# Side-chain substitutions in a minibinder against Saccharibacillus Prp

The target is the ribosomal-processing cysteine protease Prp from Saccharibacillus.

Target sequence: MNSWDEDNPNPFVIRFYYNRKMTLCGFIAQGIIHSAPYGQDIVAAGVSTLVINTVHSLQELTKDKAEAAMTQNYTRCLLLDLQQRNRGSREAAVLLQSFEMGIYSIRNSYGEEHITIEQIQR

Starting binder sequence: MSVSKEERIERVKEFADTLESLQKALLEKYGGDWSKMSKEDKHLYFALAQFARNIKEIMEEQEEQ

Predicted structure:
């Protein structure tokens, strides 16, 4: 295994999706955060856990239909009725907004070099 | 093997517990002394804490139905 300072060819980007009513309806998170040596990167662990927990919480704690995919460096979660018809639960809104606020707070504190955020309306 | 809704809810609780463990690890980085925690690490700490709190509140509301 090479050191933790190998090139990061897949830097971390998170894309927040908003419907035509400008309501947050999902996200795609892709890539890897390298903010410290491997095994010491609590920022990477924290963001990864927030991403994963958001998907699972939406699936298990809300009635919203989620189109989701999760692989090692790629996570997608889109609430289809919210995206297409602006129909979403209160629980989904709370979870998605909390996730968005948390990600922005972390990015603003640690800097854009570790977390790139894009906003997509579709 | 099928996974019941109860088992999937337990997985959400485990991820919430992981958020709390990361908060503890972050504080332990500073010897348990909150006043020494950097501003950046405090923001990470609060983001983890807020999300964990929201999960708990939703689960508690659902248990009261």
């Amino acid at each position: 295994m090479n050191s933790w300072d190998e090139d990061n060819p897949n830097p971390f980007v998170i894309r927040f999706y908003y419907n035509r009513k400008m309501t947050l309806c999902g996200f795609i998170a892709q890539g890897i955060i390298h903010s410290a040596p491997y095994g010491q990167d609590i920022v990477a662990a924290g963001v990864s856990t927030l991403v994963i927990n958001t998907v699972h919480s939406l699936q298990e704690l809300t009635k919203d239909k989620a189109e989701a995919a999760m692989t090692q460096n790629y996570t997608r979660c889109l609430l289809l009725d919210l995206q297409q018809r602006n129909r979403g639960s209160r629980e989904a809104a709370v979870l998605l907004q909390s996730f968005e606020m948390g990600i922005y707070s972390i990015r603003n504190s640690y800097g854009e070099e570790h977390i790139t955020i894009e906003q997509i309306q579709r | 093997m099928s996974v019941s809704k109860e088992e999937r809810i337990e997985r959400v609780k485990e991820f919430a517990d992981t958020l709390e463990s990361l908060q503890k690890a972050l504080l332990e980085k500073y010897g348990g002394d909150w006043s020494k925690m950097s501003k950046e690490d405090k923001h990470l700490y609060f983001a983890l804490a807020q999300f964990a709190r929201n999960i708990k509140e939703i689960m508690e509301e659902q248990e009261e139905q």

All structures, and all verdicts on whether binding rises, falls or holds steady, come from computation rather than measurement.

Step 1. The substitution E40F replaces a glutamate in the binder's second helix that lies against target S109 and Y110 and forms a backbone hydrogen bond with Y110. Predicted binding is greatly reduced, and the starting design remains the reference. The variant has no reliably placed complex. A large, nonpolar ring may be a poor substitute for an acid at this site.

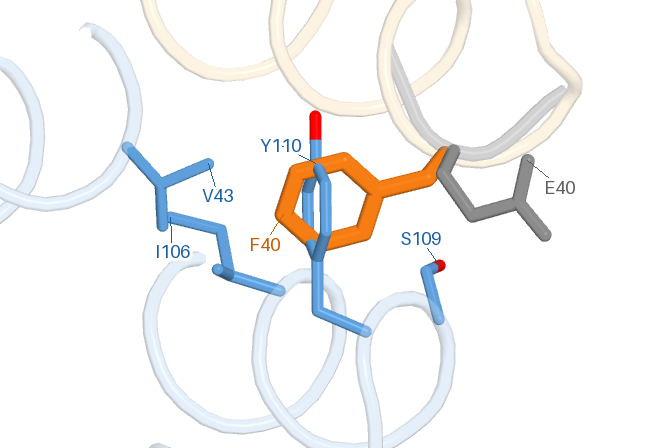
E40F, overlaid on the earlier design's pose near V43, I106, S109 and Y110, with the old side chain gray, the new one orange and target residues blue. These views use one predicted model apiece and draw its polar contacts as dashes; the description keeps to bonds found in a majority of the models.

Step 2. Binder N54, in the second helix, touches target V94 and hydrogen-bonds to S98. With N54D the modelled interface improves greatly, and this variant becomes the reference. D54 keeps both contacts, while binder T18 gains a hydrogen bond to target N53. A carboxylate may accept the serine's hydrogen bond more strongly than an amide does, although the contacts alone hardly explain so large a gain.

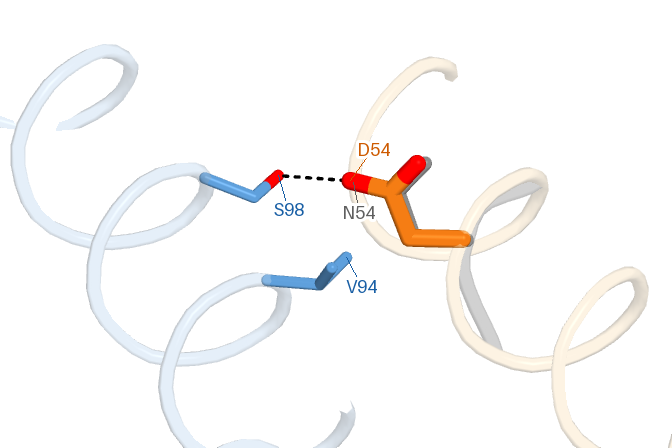
N54D beside target V94 and S98.

Step 3. T18H+L22H alters two first-helix residues: T18, which hydrogen-bonds to target N53, and L22, which rests on A45 and T49. The predicted effect is strongly negative, and neither substitution is kept. The binder's placement becomes uncertain. Two polar rings may fit poorly against this closely approached target helix, but their separate effects are unknown.

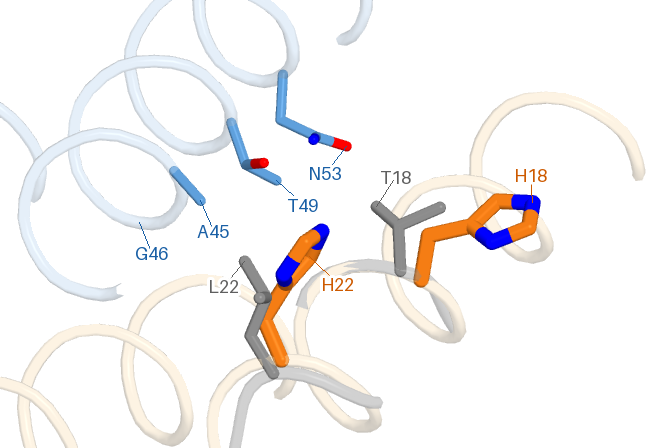
T18H+L22H, overlaid on the earlier design's pose near target A45, G46, T49 and N53.

Step 4. L48W exchanges a second-helix leucine that sits against target G46 and L50. It is predicted to weaken binding sharply and is discarded. No dependable binding arrangement emerges. Glycine lets a neighbouring helix come very close, so the space that holds leucine is probably too tight for tryptophan.

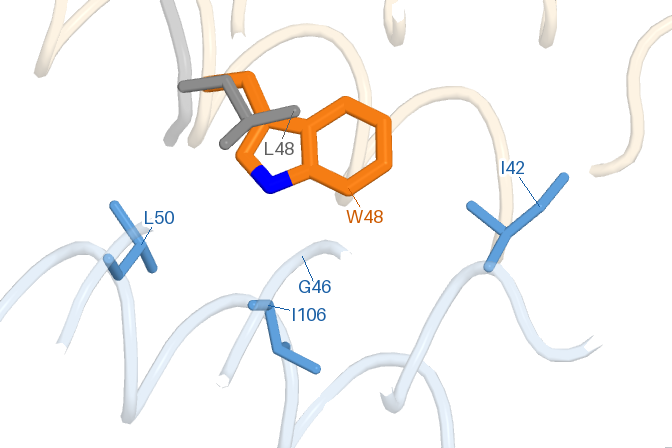
L48W among target I42, G46, L50 and I106.

Step 5. Binder L26, late in the first helix, makes a nonpolar contact with target I42. The variant L26Q is far inferior by the score, so leucine stays. Its complex cannot be modelled with confidence. Glutamine is long enough to reach I42, but an isoleucine side chain offers its amide no hydrogen-bonding partner, which may account for the loss.

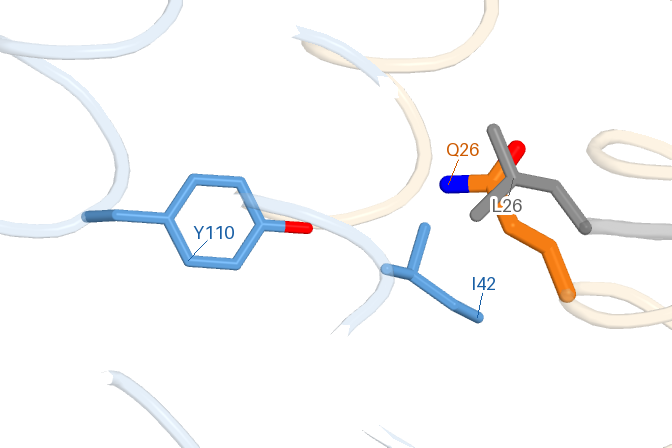
L26Q near target I42 and Y110.

Step 6. L26S puts a small polar residue in place of the same leucine against I42. The modelled interface deteriorates severely, and the reference stands. S26 only grazes I42, and contacts shift along the first helix: binder V12 leaves target L61 for H56 and S57, F15 meets I52, and T18 loses its bond to N53. Since two polar residues of different lengths both fare badly, position 26 appears to need a hydrophobic side chain.

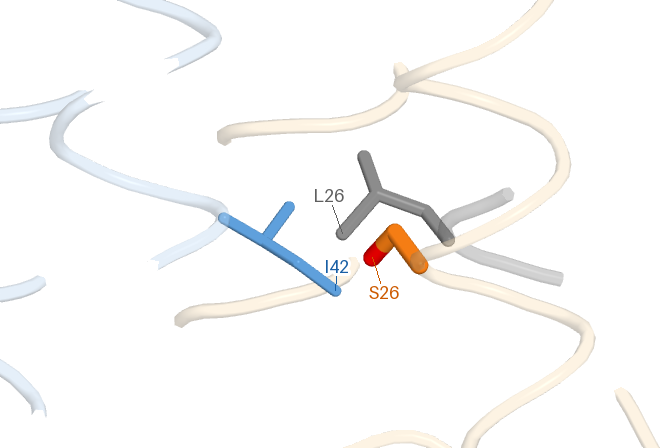
L26S beside target I42.

Step 7. E40N+D41E changes adjacent binder acids. In the reference, E40 lies against target S109 and Y110, while D41 brushes I42. Predicted binding is much reduced, and the pair is dropped. With no trustworthy model of the complex, the cause is unclear. Removing the charge at 40, lengthening the side chain at 41, or both could be responsible.

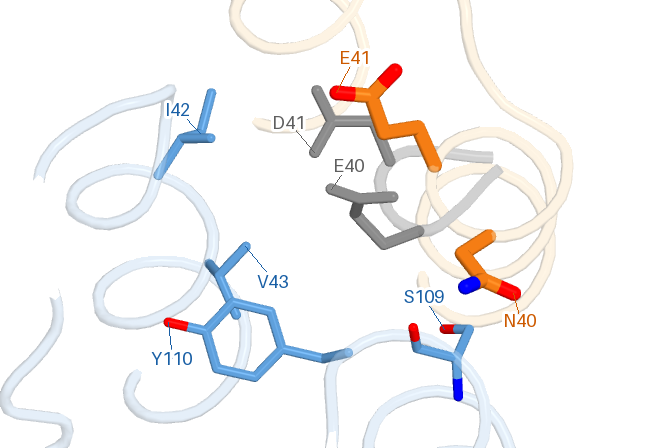
E40N+D41E, overlaid on the earlier design's pose near target I42, V43, S109 and Y110.

Step 8. E40M replaces the glutamate beside target S109 and Y110 with a flexible, uncharged residue of similar length. The predicted effect is strongly negative, and E40 is retained. The binder again lacks a well-defined position. Every variant tested here removes the carboxylate, suggesting that the acid matters beyond its size, although no salt bridge to the target explains why.

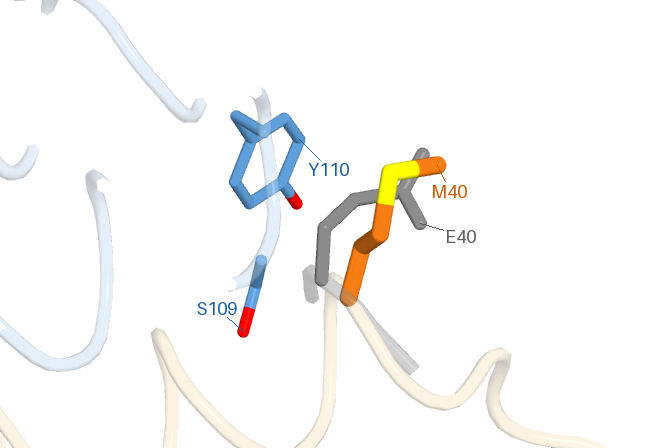
E40M beside target S109 and Y110.

Step 9. R8, early in the binder's first helix, forms a salt bridge with target E60. R8W is predicted to weaken binding greatly and is not adopted. The modelling settles on no convincing complex. Tryptophan offers plenty of surface but no positive charge, so loss of the ion pair is a likely cause.

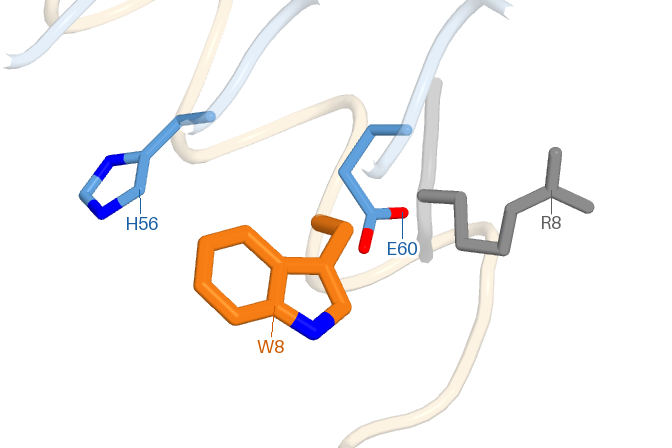
R8W near target H56 and E60.

Step 10. R8E reverses the charge of the arginine paired with target E60. The variant is far inferior by the score, leaving the reference as it is. Its docking is unreliable. In the reference geometry, glutamate would remove an attraction and could add repulsion between two acids.

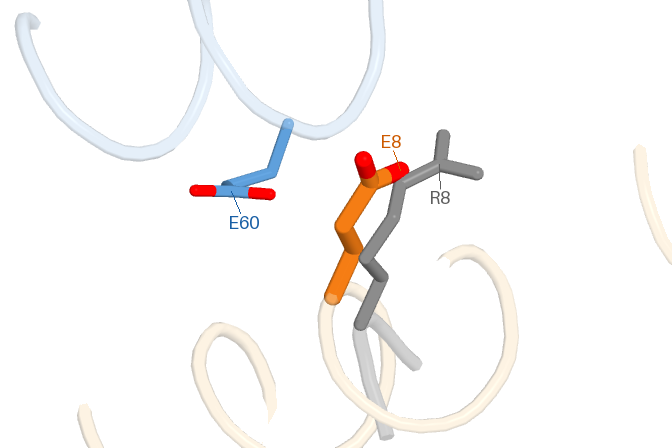
R8E beside target E60.

Step 11. I55V removes one methyl group from a second-helix residue that contacts target S57. Predicted binding is improved, and the variant becomes the reference. V55 only skims S57, L61 and L95. Elsewhere, binder L44 gains contact with target Y110, and F15 touches I52 and trades its packing against N53 for a backbone hydrogen bond. The smaller side chain may let the binder settle more favorably, making the benefit indirect.

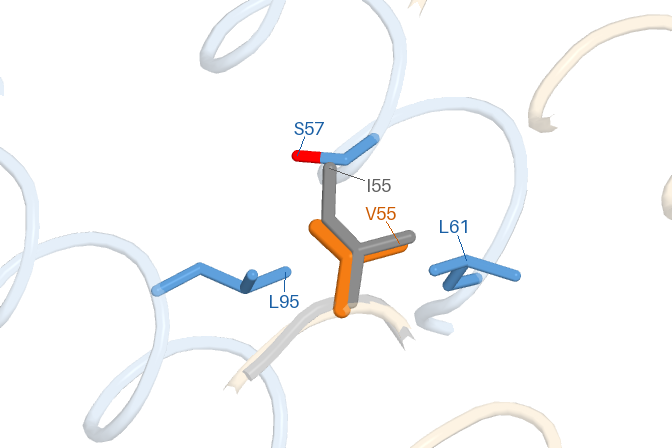
I55V near target S57, L61 and L95.

Step 12. I58V makes the same truncation about one helical turn farther on, where the isoleucine nestles among target L61, E91, V94 and L95. The modelled interface deteriorates, so I58 stays. Valine reaches the same four residues, but binder F51 loses contact with L95, and F15 reverts from hydrogen bonding to packing against N53. The extra methyl group probably helps to fill this largely nonpolar hollow.

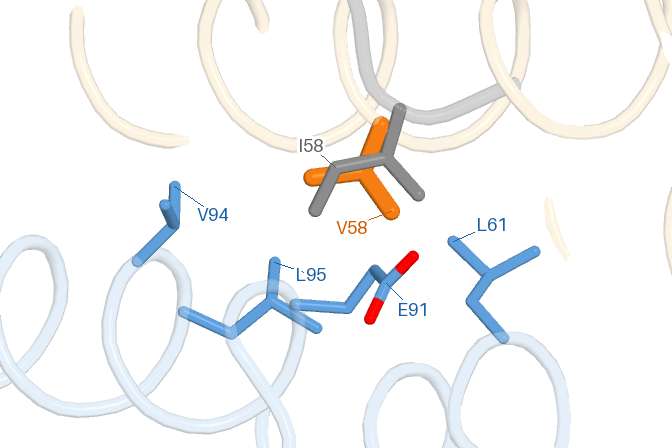
I58V among target L61, E91, V94 and L95.

Step 13. S21D+Q62Y combines a first-helix position that has no consistent target contact with one near the binder's C-terminus, where Q62 hydrogen-bonds to the backbone of target L61. The predicted effect is positive, and both substitutions enter the reference. Y62 now lies against L61, while D21 still has no steady partner. Binder E61 also comes close to target E91, a potentially unfavorable meeting of like charges. Aromatic cover for the leucine is a plausible benefit, but aspartate could act through the binder's own helix or overall charge, and neither substitution is tested alone.

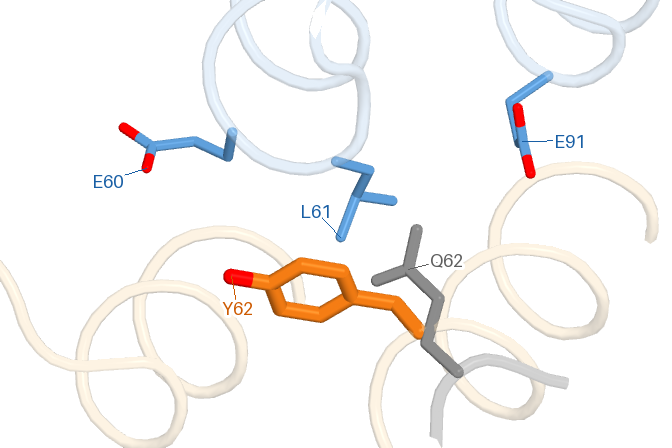
Q62Y near target E60, L61 and E91.

Step 14. K29R preserves the positive charge of a first-helix residue that makes only glancing contact with target I42. Predicted binding is essentially unchanged, and the reference keeps lysine. R29 does rest more fully against I42, but this added contact at the rim seems to contribute little.

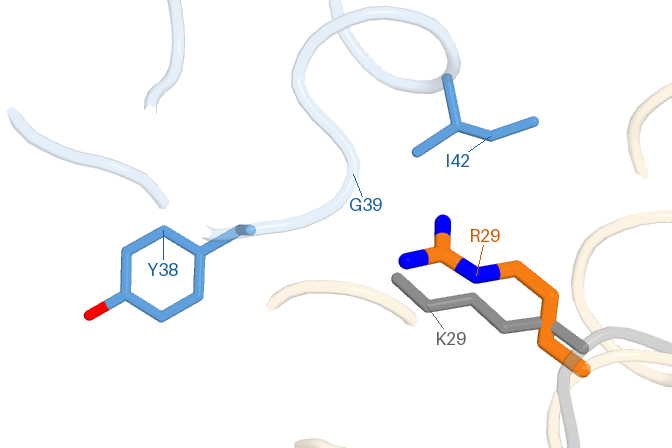
K29R near target Y38, G39 and I42.

Step 15. R8Y+L44K alters both binder helices. R8 now hydrogen-bonds to the backbone of target Q59 as well as pairing with E60, and L44 sits among I42, I106 and Y110. The combination is predicted to weaken binding severely and is set aside. It yields no credible complex. Tyrosine cannot form the salt bridge, and lysine would bring a charge into a hydrophobic cluster. Either might suffice, so the result does not establish the effect of L44K itself.

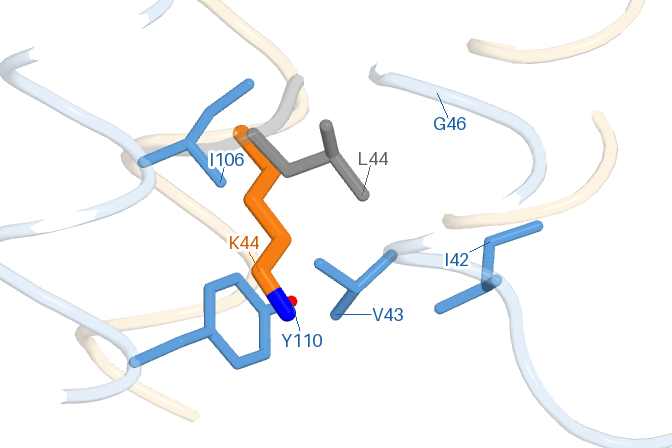
L44K, overlaid on the earlier design's pose among target I42, V43, G46, I106 and Y110.

Step 16. R8L places a compact hydrophobic residue where arginine engages target Q59 and E60. Predicted binding is greatly reduced, and R8 remains. The binder's location on the target is again unresolved. Aromatic, acidic and aliphatic replacements all fare badly, which points to a need for the positive charge and hydrogen-bond donors of arginine.

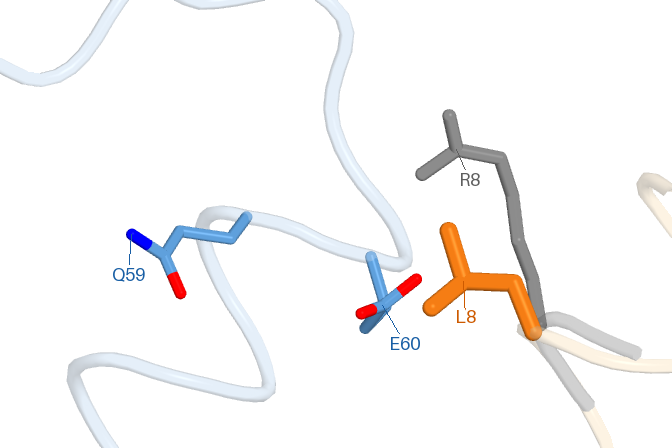
R8L, overlaid on the earlier design's pose near target Q59 and E60.

Step 17. F15Q+A16N changes two first-helix residues whose backbones hydrogen-bond to target N53, with F15 also leaning on H56. The variant is about level by the score and is not carried forward. Q15 keeps the backbone bond and contacts N53 and H56, whereas N16 scarcely meets N53. Binder L44 and L48 gain contacts with target V43 and G46, respectively, while R8 packs less against E60 and L19 leaves N53. These shifts may offset one another, and the polar surroundings may explain why an amide can stand in for the ring.

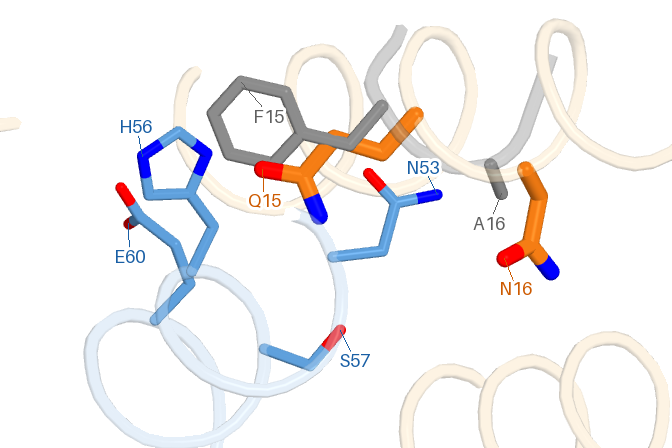
F15Q+A16N near target N53, H56, S57 and E60.

Step 18. Q50F replaces a second-helix glutamine that only brushes target S98. The predicted effect is neutral, and the reference is retained. F50 is just as loosely associated with S98, presumably because this position offers the ring little target surface to cover.

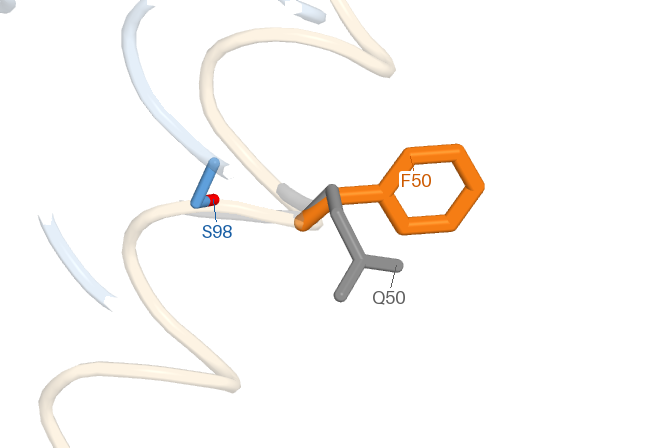
Q50F beside target S98.

The best design overall is the reference from step 13, carrying S21D+N54D+I55V+Q62Y. Its interface is modelled with confidence, and its predicted binding is greatly improved over the start.

Final binder sequence: MSVSKEERIERVKEFADTLEDLQKALLEKYGGDWSKMSKEDKHLYFALAQFARDVKEIMEEYEEQ

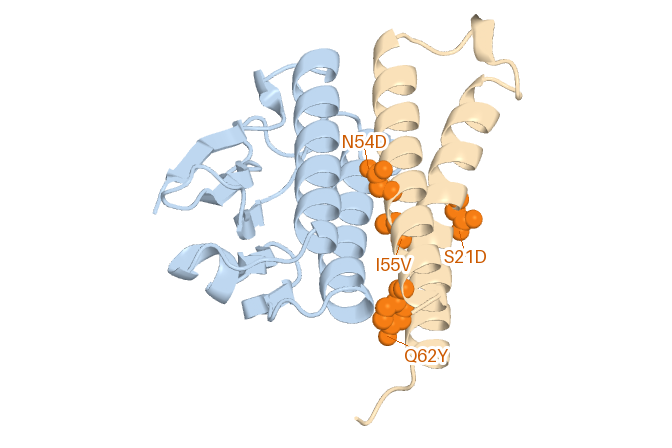
The final complex, with the target pale blue, the binder pale orange and side chains that differ from the start shown as orange spheres.

Against this target, the predictions favor a closely fitted hydrophobic core flanked by specific charged residues. The binder's first helix should present arginine at 8 to target E60 and leucine at 26 to I42. The second does best with glutamate at 40 beside S109 and Y110, leucine at 48 against L50, aspartate at 54 to bond with S98, the smaller valine at 55, and isoleucine at 58 among L61, V94 and L95. Tyrosine at 62 is favored in combination with D21. Binder T18, L22 and L44 are worth preserving, although they are tested only in pairs, and F51, never varied, occupies the middle of the modelled interface.

The predictions argue against removing the charges at binder positions 8 and 40, putting polar residues at 26, crowding 48 with tryptophan or trimming 58. The substitutions tried at 29 and 50, and at 15 and 16 together, are tolerated but bring no expected gain in binding.